Engineer: The target is a MoaD/ThiS family protein from Candidatus Nitrosocosmicus sp. SS: MQIVVKMTSSIQIKMLYFAQVRDITQIPNEVLEIKQNSSTKDLLTLLYNKYPKLKDEKNLSISINCLISNSDIVLRNLDEVALLPPISGG

The starting design is a 77-residue minibinder: SEEEEIEDLREMRAIFERSMQKYTDLQRELEEARASGGDEASIAAIEARLYSFPSEENRAMLEEIERRLAALEARSQ

Folding the sequences together gives this model.
Amino acid sequence: MQIVVKMTSSIQIKMLYFAQVRDITQIPNEVLEIKQNSSTKDLLTLLYNKYPKLKDEKNLSISINCLISNSDIVLRNLDEVALLPPISGG
Amino acid sequence: SEEEEIEDLREMRAIFERSMQKYTDLQRELEEARASGGDEASIAAIEARLYSFPSEENRAMLEEIERRLAALEARSQ
Repeated sequence: MQIVVKMTSSIQIKMLYFAQVRDITQIPNEVLEIKQNSSTKDLLTLLYNKYPKLKDEKNLSISINCLISNSDIVLRNLDEVALLPPISGG
Repeated sequence: SEEEEIEDLREMRAIFERSMQKYTDLQRELEEARASGGDEASIAAIEARLYSFPSEENRAMLEEIERRLAALEARSQ
């Protein structure tokens, strides 16, 4: 019998990608595992390392569980985070 | 394609609409908690979530999305 013990120091975040963000990630969504007590700024740092072209996107809005936030907040397990680029595409 | 852009805009609109609805619900919850002499910790939690919400930016984004959708749907006629 195999007992799988999930590390309690990590959480799962569901990322949602739209428009030019989706063009950069090449996927509409994904589940990321990050350290417990990570914040939105920590998440963005991880995403910038994973998708370097995201650094070129200015003025991204972030929603957490459909609530837009300009603050750096601590994420919780199973949070749904959307990266929302500005609409003025051209 | 224009069809892909319309679909993206509709999904983004849904997120901003749900965000505004959650903001409105939180405002109502705060009013009700204050009127009934609610728990101070619960009131502070609601106030913190409302404080961080960029309502003007969210409304402006919805207006831009609606404007863009209207233009795209008119062109696809």

How does it sit on the target?

Analyst: The structures and binding outcomes here are all predicted, not measured. On binder helix 1, D8 forms a salt bridge with target R22, while M12, I15 and F16 cover a hydrophobic patch made of target F18, I68 and L84. Binder loop residue F53 rests on target L67, and M61, E64, I65 and R68 of helix 3 gather around target I87. This is our first parent sequence.

Engineer: Is the replacement R18Y in the binder bad news for binding?

Analyst: Neither good nor bad, by prediction. Tyrosine lies against target C66 as arginine does, suggesting that either side chain can supply this contact. Binder K22 loses its hydrogen bond to the target N65 backbone at no evident cost. The parent sequence stays.

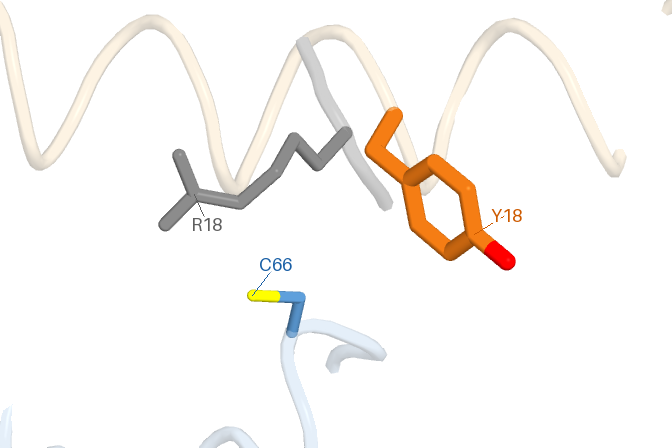
R18Y beside target C66, with the old side chain gray, the new one orange and target residues blue. Each close-up shows one of several predicted models, with close polar atoms joined by dashes; the discussion ignores those that don't recur across predictions.

Engineer: Does M61Y make the binder bind better?

Analyst: No, predicted binding stays about the same. Methionine touches target I87, whereas tyrosine spreads across target L84 through I87 and hydrogen-bonds to the backbone of L84 and P85. The contacts don't explain why this brings no gain. M61 stays.

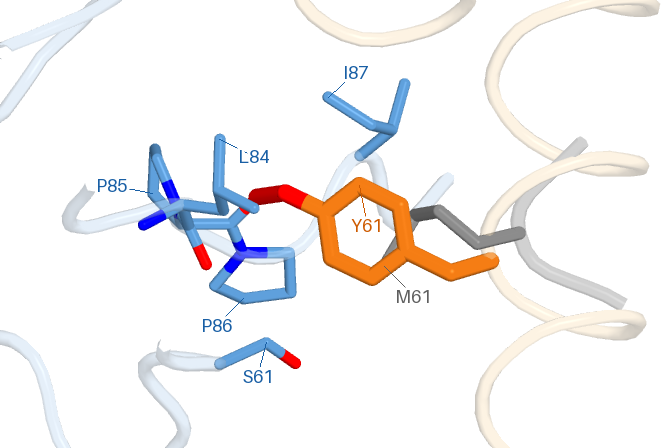
M61Y with target L84, P85, P86 and I87.

Engineer: Are D8P and R49Q together likely to hurt the interaction?

Analyst: Yes, they are predicted to hurt it, and the design has no reliable placement. Binder D8 normally pairs with target R22 and hydrogen-bonds to the A19 backbone, while binder R49 has no lasting contact. Proline can make neither bond and may distort helix 1, although its effect isn't isolated. Neither replacement is kept.

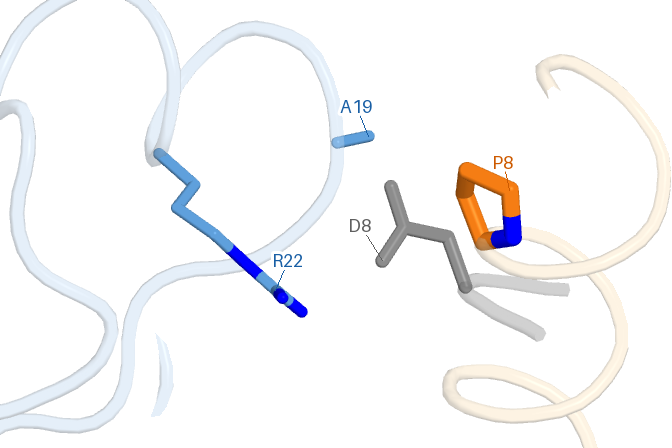
D8P with target A19 and R22.

Engineer: After F16M, does the binder bind more or less avidly?

Analyst: Apparently neither; modelled binding looks unchanged. Phenylalanine reaches target I68 and L84, but methionine reaches only I68. Binder M61 now meets target L84, and binder I15 meets target C66, which may compensate. F16 stays.

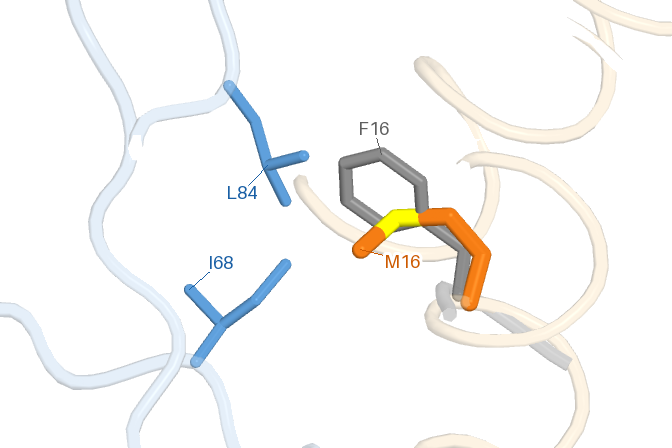
F16M with target I68 and L84.

Engineer: Is S19V with R68Q bad news?

Analyst: Yes, predicted binding is weaker, and no dependable bound arrangement emerges. In the parent sequence, S19 hydrogen-bonds to the target C66 backbone and R68 leans on target I87. Valine lacks serine's hydroxyl and glutamine is shorter than arginine, so either could be responsible. Both are dropped.

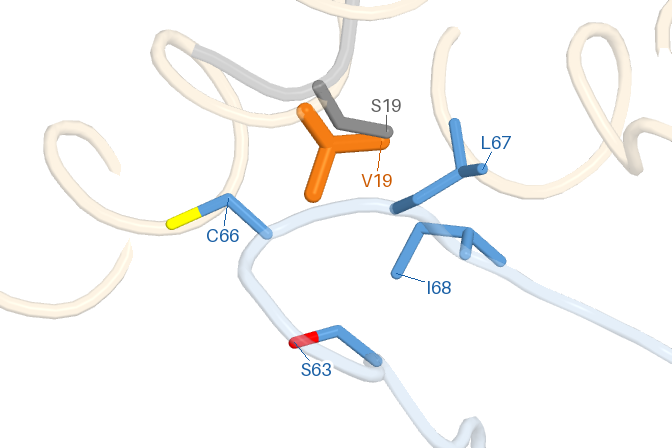
S19V laid onto the earlier design's pose, with target S63, C66, L67 and I68.

Engineer: Does L9Y improve binding?

Analyst: No, computed binding is about level. Leucine contacts target I87, while tyrosine only grazes target A19. Binder M12, I65 and R68 also leave I87, perhaps offset by new helix 1 contacts with target P85 and C66. L9 stays.

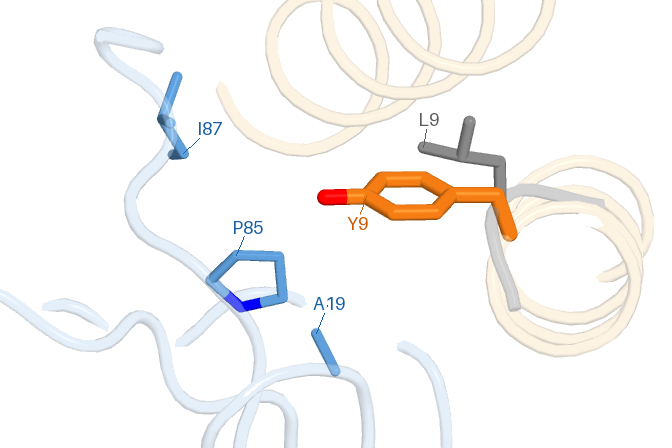
L9Y with target A19, P85 and I87.

Engineer: Are S52G and M61Q likely to hurt the interaction?

Analyst: No, they are predicted to help greatly, and this design becomes the parent sequence. Binder S52 has no stable contact, but G52 makes a backbone-to-backbone hydrogen bond with target N70. Binder Q61 trades methionine's packing on target I87 for a hydrogen bond to its backbone, and rests against target P86. Glycine's flexibility and glutamine's amide plausibly suit the exposed backbone of these target loops, but neither can take the credit alone.

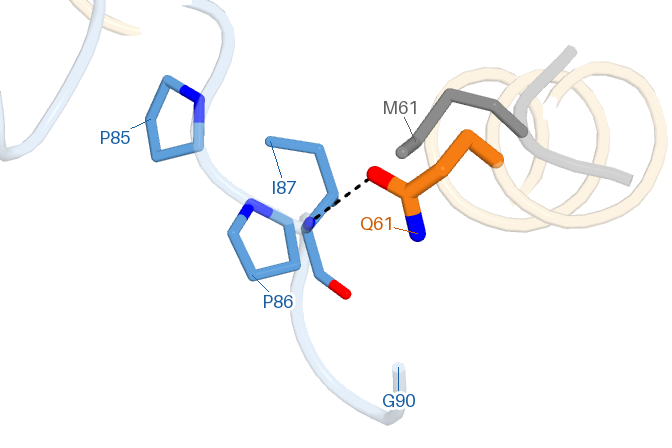
M61Q with target P85, P86, I87 and G90.

Engineer: After M12L and G52H, is binding more or less avid?

Analyst: Far less avid, the prediction suggests. Binder M12 spans target F18, L84 and I87, while leucine retains only F18. Binder H52 keeps the backbone bond to target N70 and adds contact with S71. That points toward the loss of methionine's reach, though histidine may contribute. Neither is carried forward.

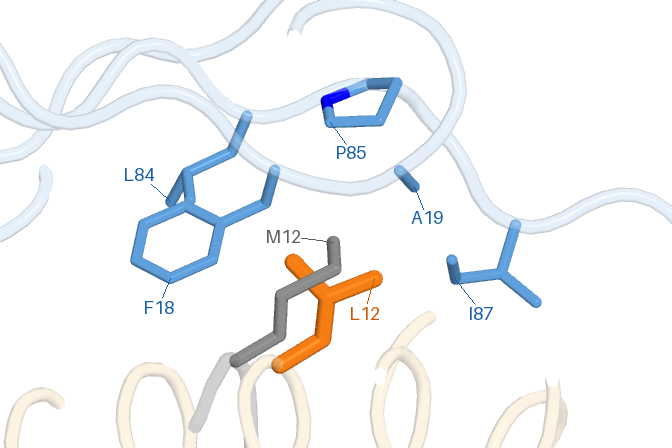
M12L with target F18, L84 and I87.

Engineer: Is L9D bad news for binding?

Analyst: Yes, the prediction is worse, so L9 stays. Aspartate gives up leucine's contact with target I87, and binder N58 leaves target I68. Tyrosine also loses the I87 contact without a penalty, so the trouble may be a negative charge near a hydrophobic surface, or aspartate's poor fit in a helix.

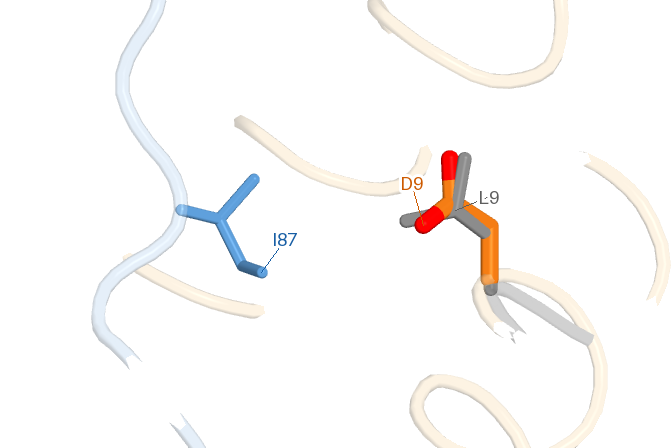
L9D with target I87.

Engineer: Do E11D and I65R make it bind better?

Analyst: No, it is predicted to bind worse. Binder D11 still touches target F18, and binder R65 keeps target I87 while hydrogen-bonding to the P85 backbone. However, binder M12, N58 and Q61 lose their packing on target I87, I68 and P86, respectively. The new bond may not repay that disturbance, whichever replacement causes it. Both are dropped.

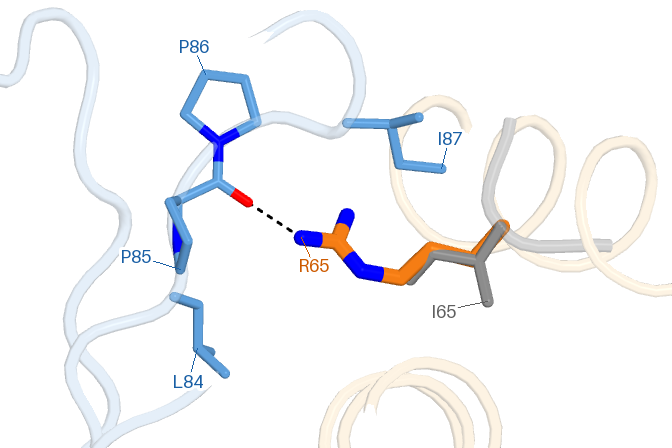
I65R with target L84, P85, P86 and I87.

Engineer: Is N58M with R68Q likely to hurt?

Analyst: Yes, the pair is expected to weaken binding, and isn't kept. Binder M58 meets target I68 as asparagine does. Binder R68 only brushes target I87 in this parent sequence, and glutamine instead hydrogen-bonds to the target S88 backbone. These contacts don't account for the decline.

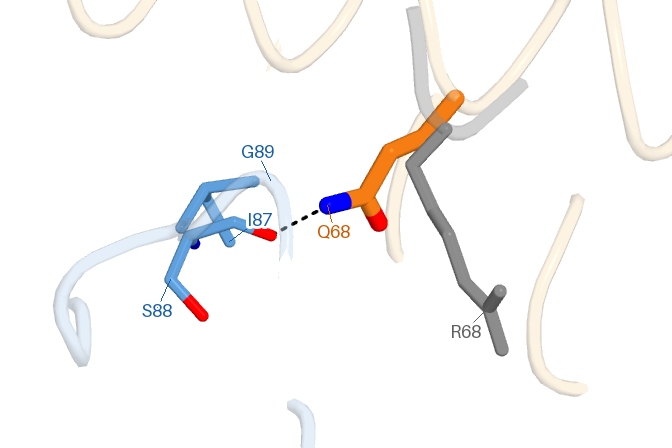
R68Q with target I87, S88 and G89.

Engineer: After F53L, does it bind more or less avidly?

Analyst: More avidly, by prediction, and L53 joins the parent sequence. Leucine keeps the loop's contact with target L67 and adds S69. Binder G52 gains a hydrogen bond from its backbone to target S69, and binder R67 reaches target G89, though binder E64 leaves target I87. A smaller side chain may let the loop settle closer.

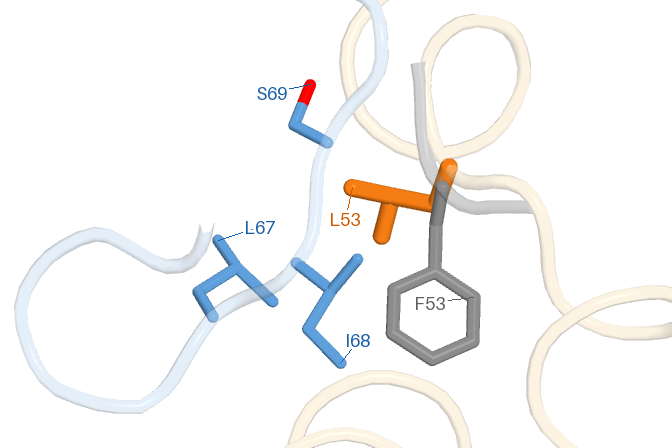
F53L with target L67, I68 and S69.

Engineer: Is I15L bad news?

Analyst: Yes, very bad news for predicted binding, so I15 stays. Both isomers touch target F18, C66 and L84, but their neighbours shift: binder D8 loses target F18 and its bond to A19, and binder S19 comes off target I68. New polar contacts elsewhere on helix 1 don't rescue it. Isoleucine's branching may determine how this helix seats.

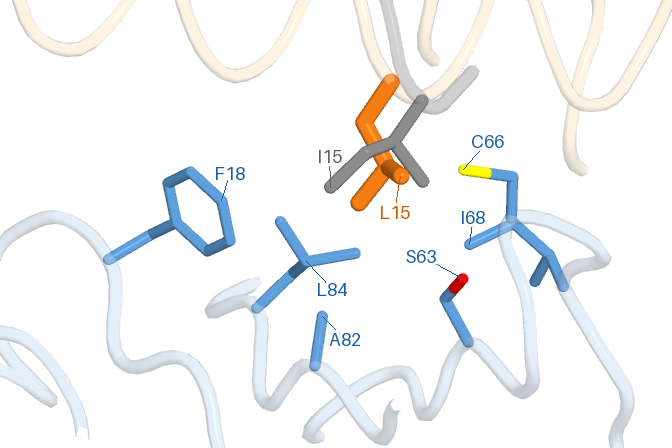
I15L with target F18, C66, I68 and L84.

Engineer: Does Q61L improve binding?

Analyst: No, predicted binding is far worse, and the design can't be placed with confidence. Binder Q61 lies against target P86 and hydrogen-bonds to the I87 backbone. Leucine's side chain cannot make that bond, which suggests the amide matters in this parent sequence. Q61 stays.

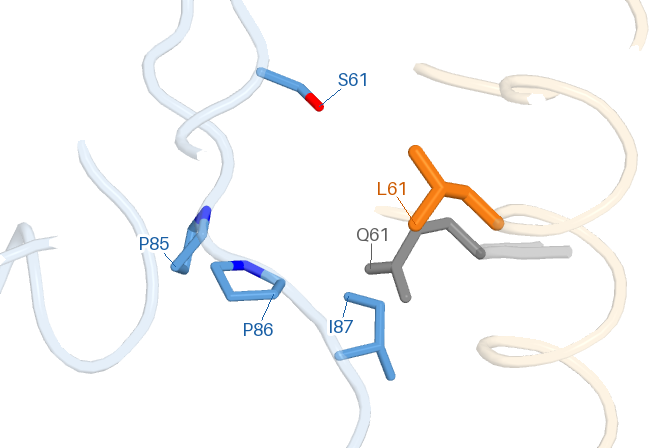
Q61L with target P85, P86 and I87.

Engineer: Is D8Q likely to hurt the interaction?

Analyst: No, the modelled interaction stays about the same. Glutamine keeps the bond to the target A19 backbone and touches R22 without a salt bridge, so the charge looks dispensable. Binder G52 also loses its bonds to target S69 and N70, with no clear penalty. D8 stays.

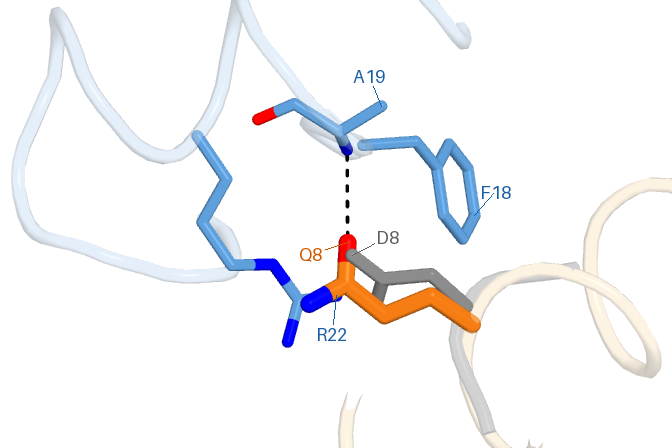
D8Q with target F18, A19 and R22.

Engineer: After I65V, is binding more or less avid?

Analyst: Less avid, as computed, so I65 stays. Both side chains meet target I87, but the smaller valine may cover it less well. Binder G52 loses its bond to target N70, although that also happens with D8Q and so is a weak explanation.

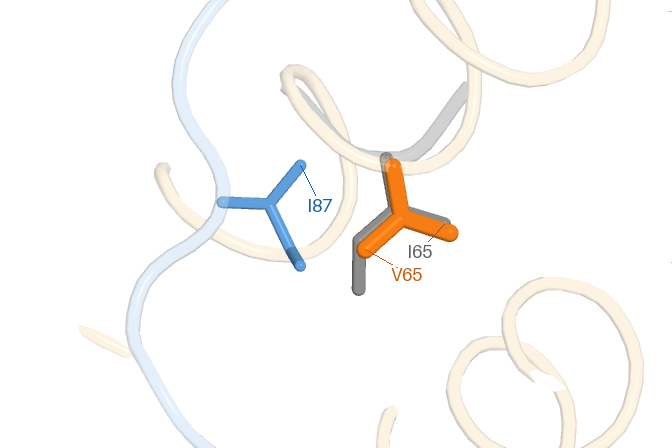
I65V with target I87.

Engineer: Is L53V bad news for binding?

Analyst: No, the prediction is good news, and V53 enters the parent sequence. Valine holds target L67 but gives up S69, and binder P54 leaves target I68. Those losses don't explain a gain, though the trend from phenylalanine through leucine to valine suggests that a compact side chain suits this loop.

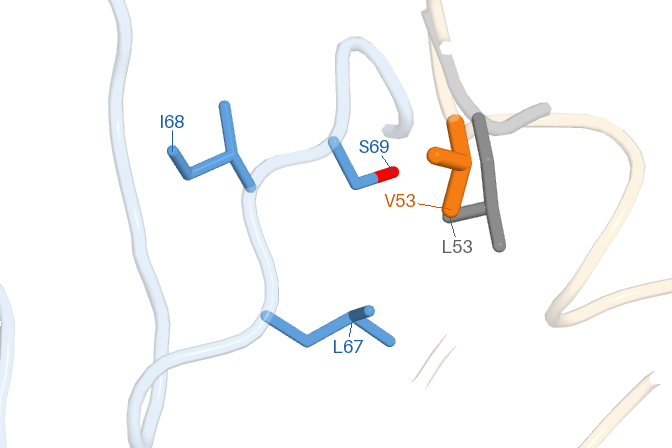
L53V with target L67, I68 and S69.

Engineer: Does E57M make it bind better?

Analyst: No, predicted binding stays about the same. Binder E57 hydrogen-bonds to target N70 in the starting design, but has no persistent contact in this parent sequence. Methionine finds none either, which probably explains the indifference. E57 stays.

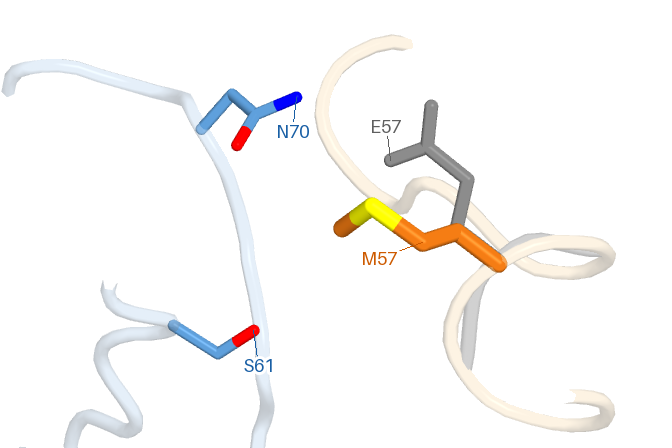
E57M with target S61 and N70.

Engineer: Which design is best overall?

Analyst: The one carrying S52G, F53V and M61Q, which has a confidently modelled interface and is predicted to bind far better than the start: SEEEEIEDLREMRAIFERSMQKYTDLQRELEEARASGGDEASIAAIEARLYGVPSEENRAQLEEIERRLAALEARSQ

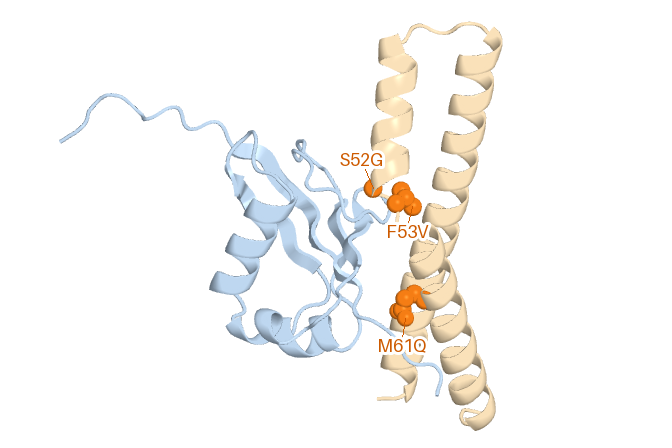
The whole final complex, with the target pale blue, the binder pale orange and the side chains that differ from the start as orange spheres.

Engineer: What does this target want from a binder?

Analyst: The predictions favor precisely shaped hydrophobic side chains over target F18, L84 and I87: isoleucine at binder positions 15 and 65, and probably a long methionine at 12. They favor a compact valine at binder 53 against target L67, and glutamine at binder 61 to bond with the target I87 backbone. Glycine at binder 52, beside target S69 and N70, belongs to the favored combination, though its own contribution is never isolated.

Binder positions 8, 16, 18 and 57 each tolerate a replacement without gaining from it, and position 9 accepts tyrosine but not aspartate. The predictions argue against leucine at 15 or 61, valine at 65 and, less certainly, proline at 8. Here a conservative replacement can be costly in predicted binding, and added contacts alone do not promise a better design.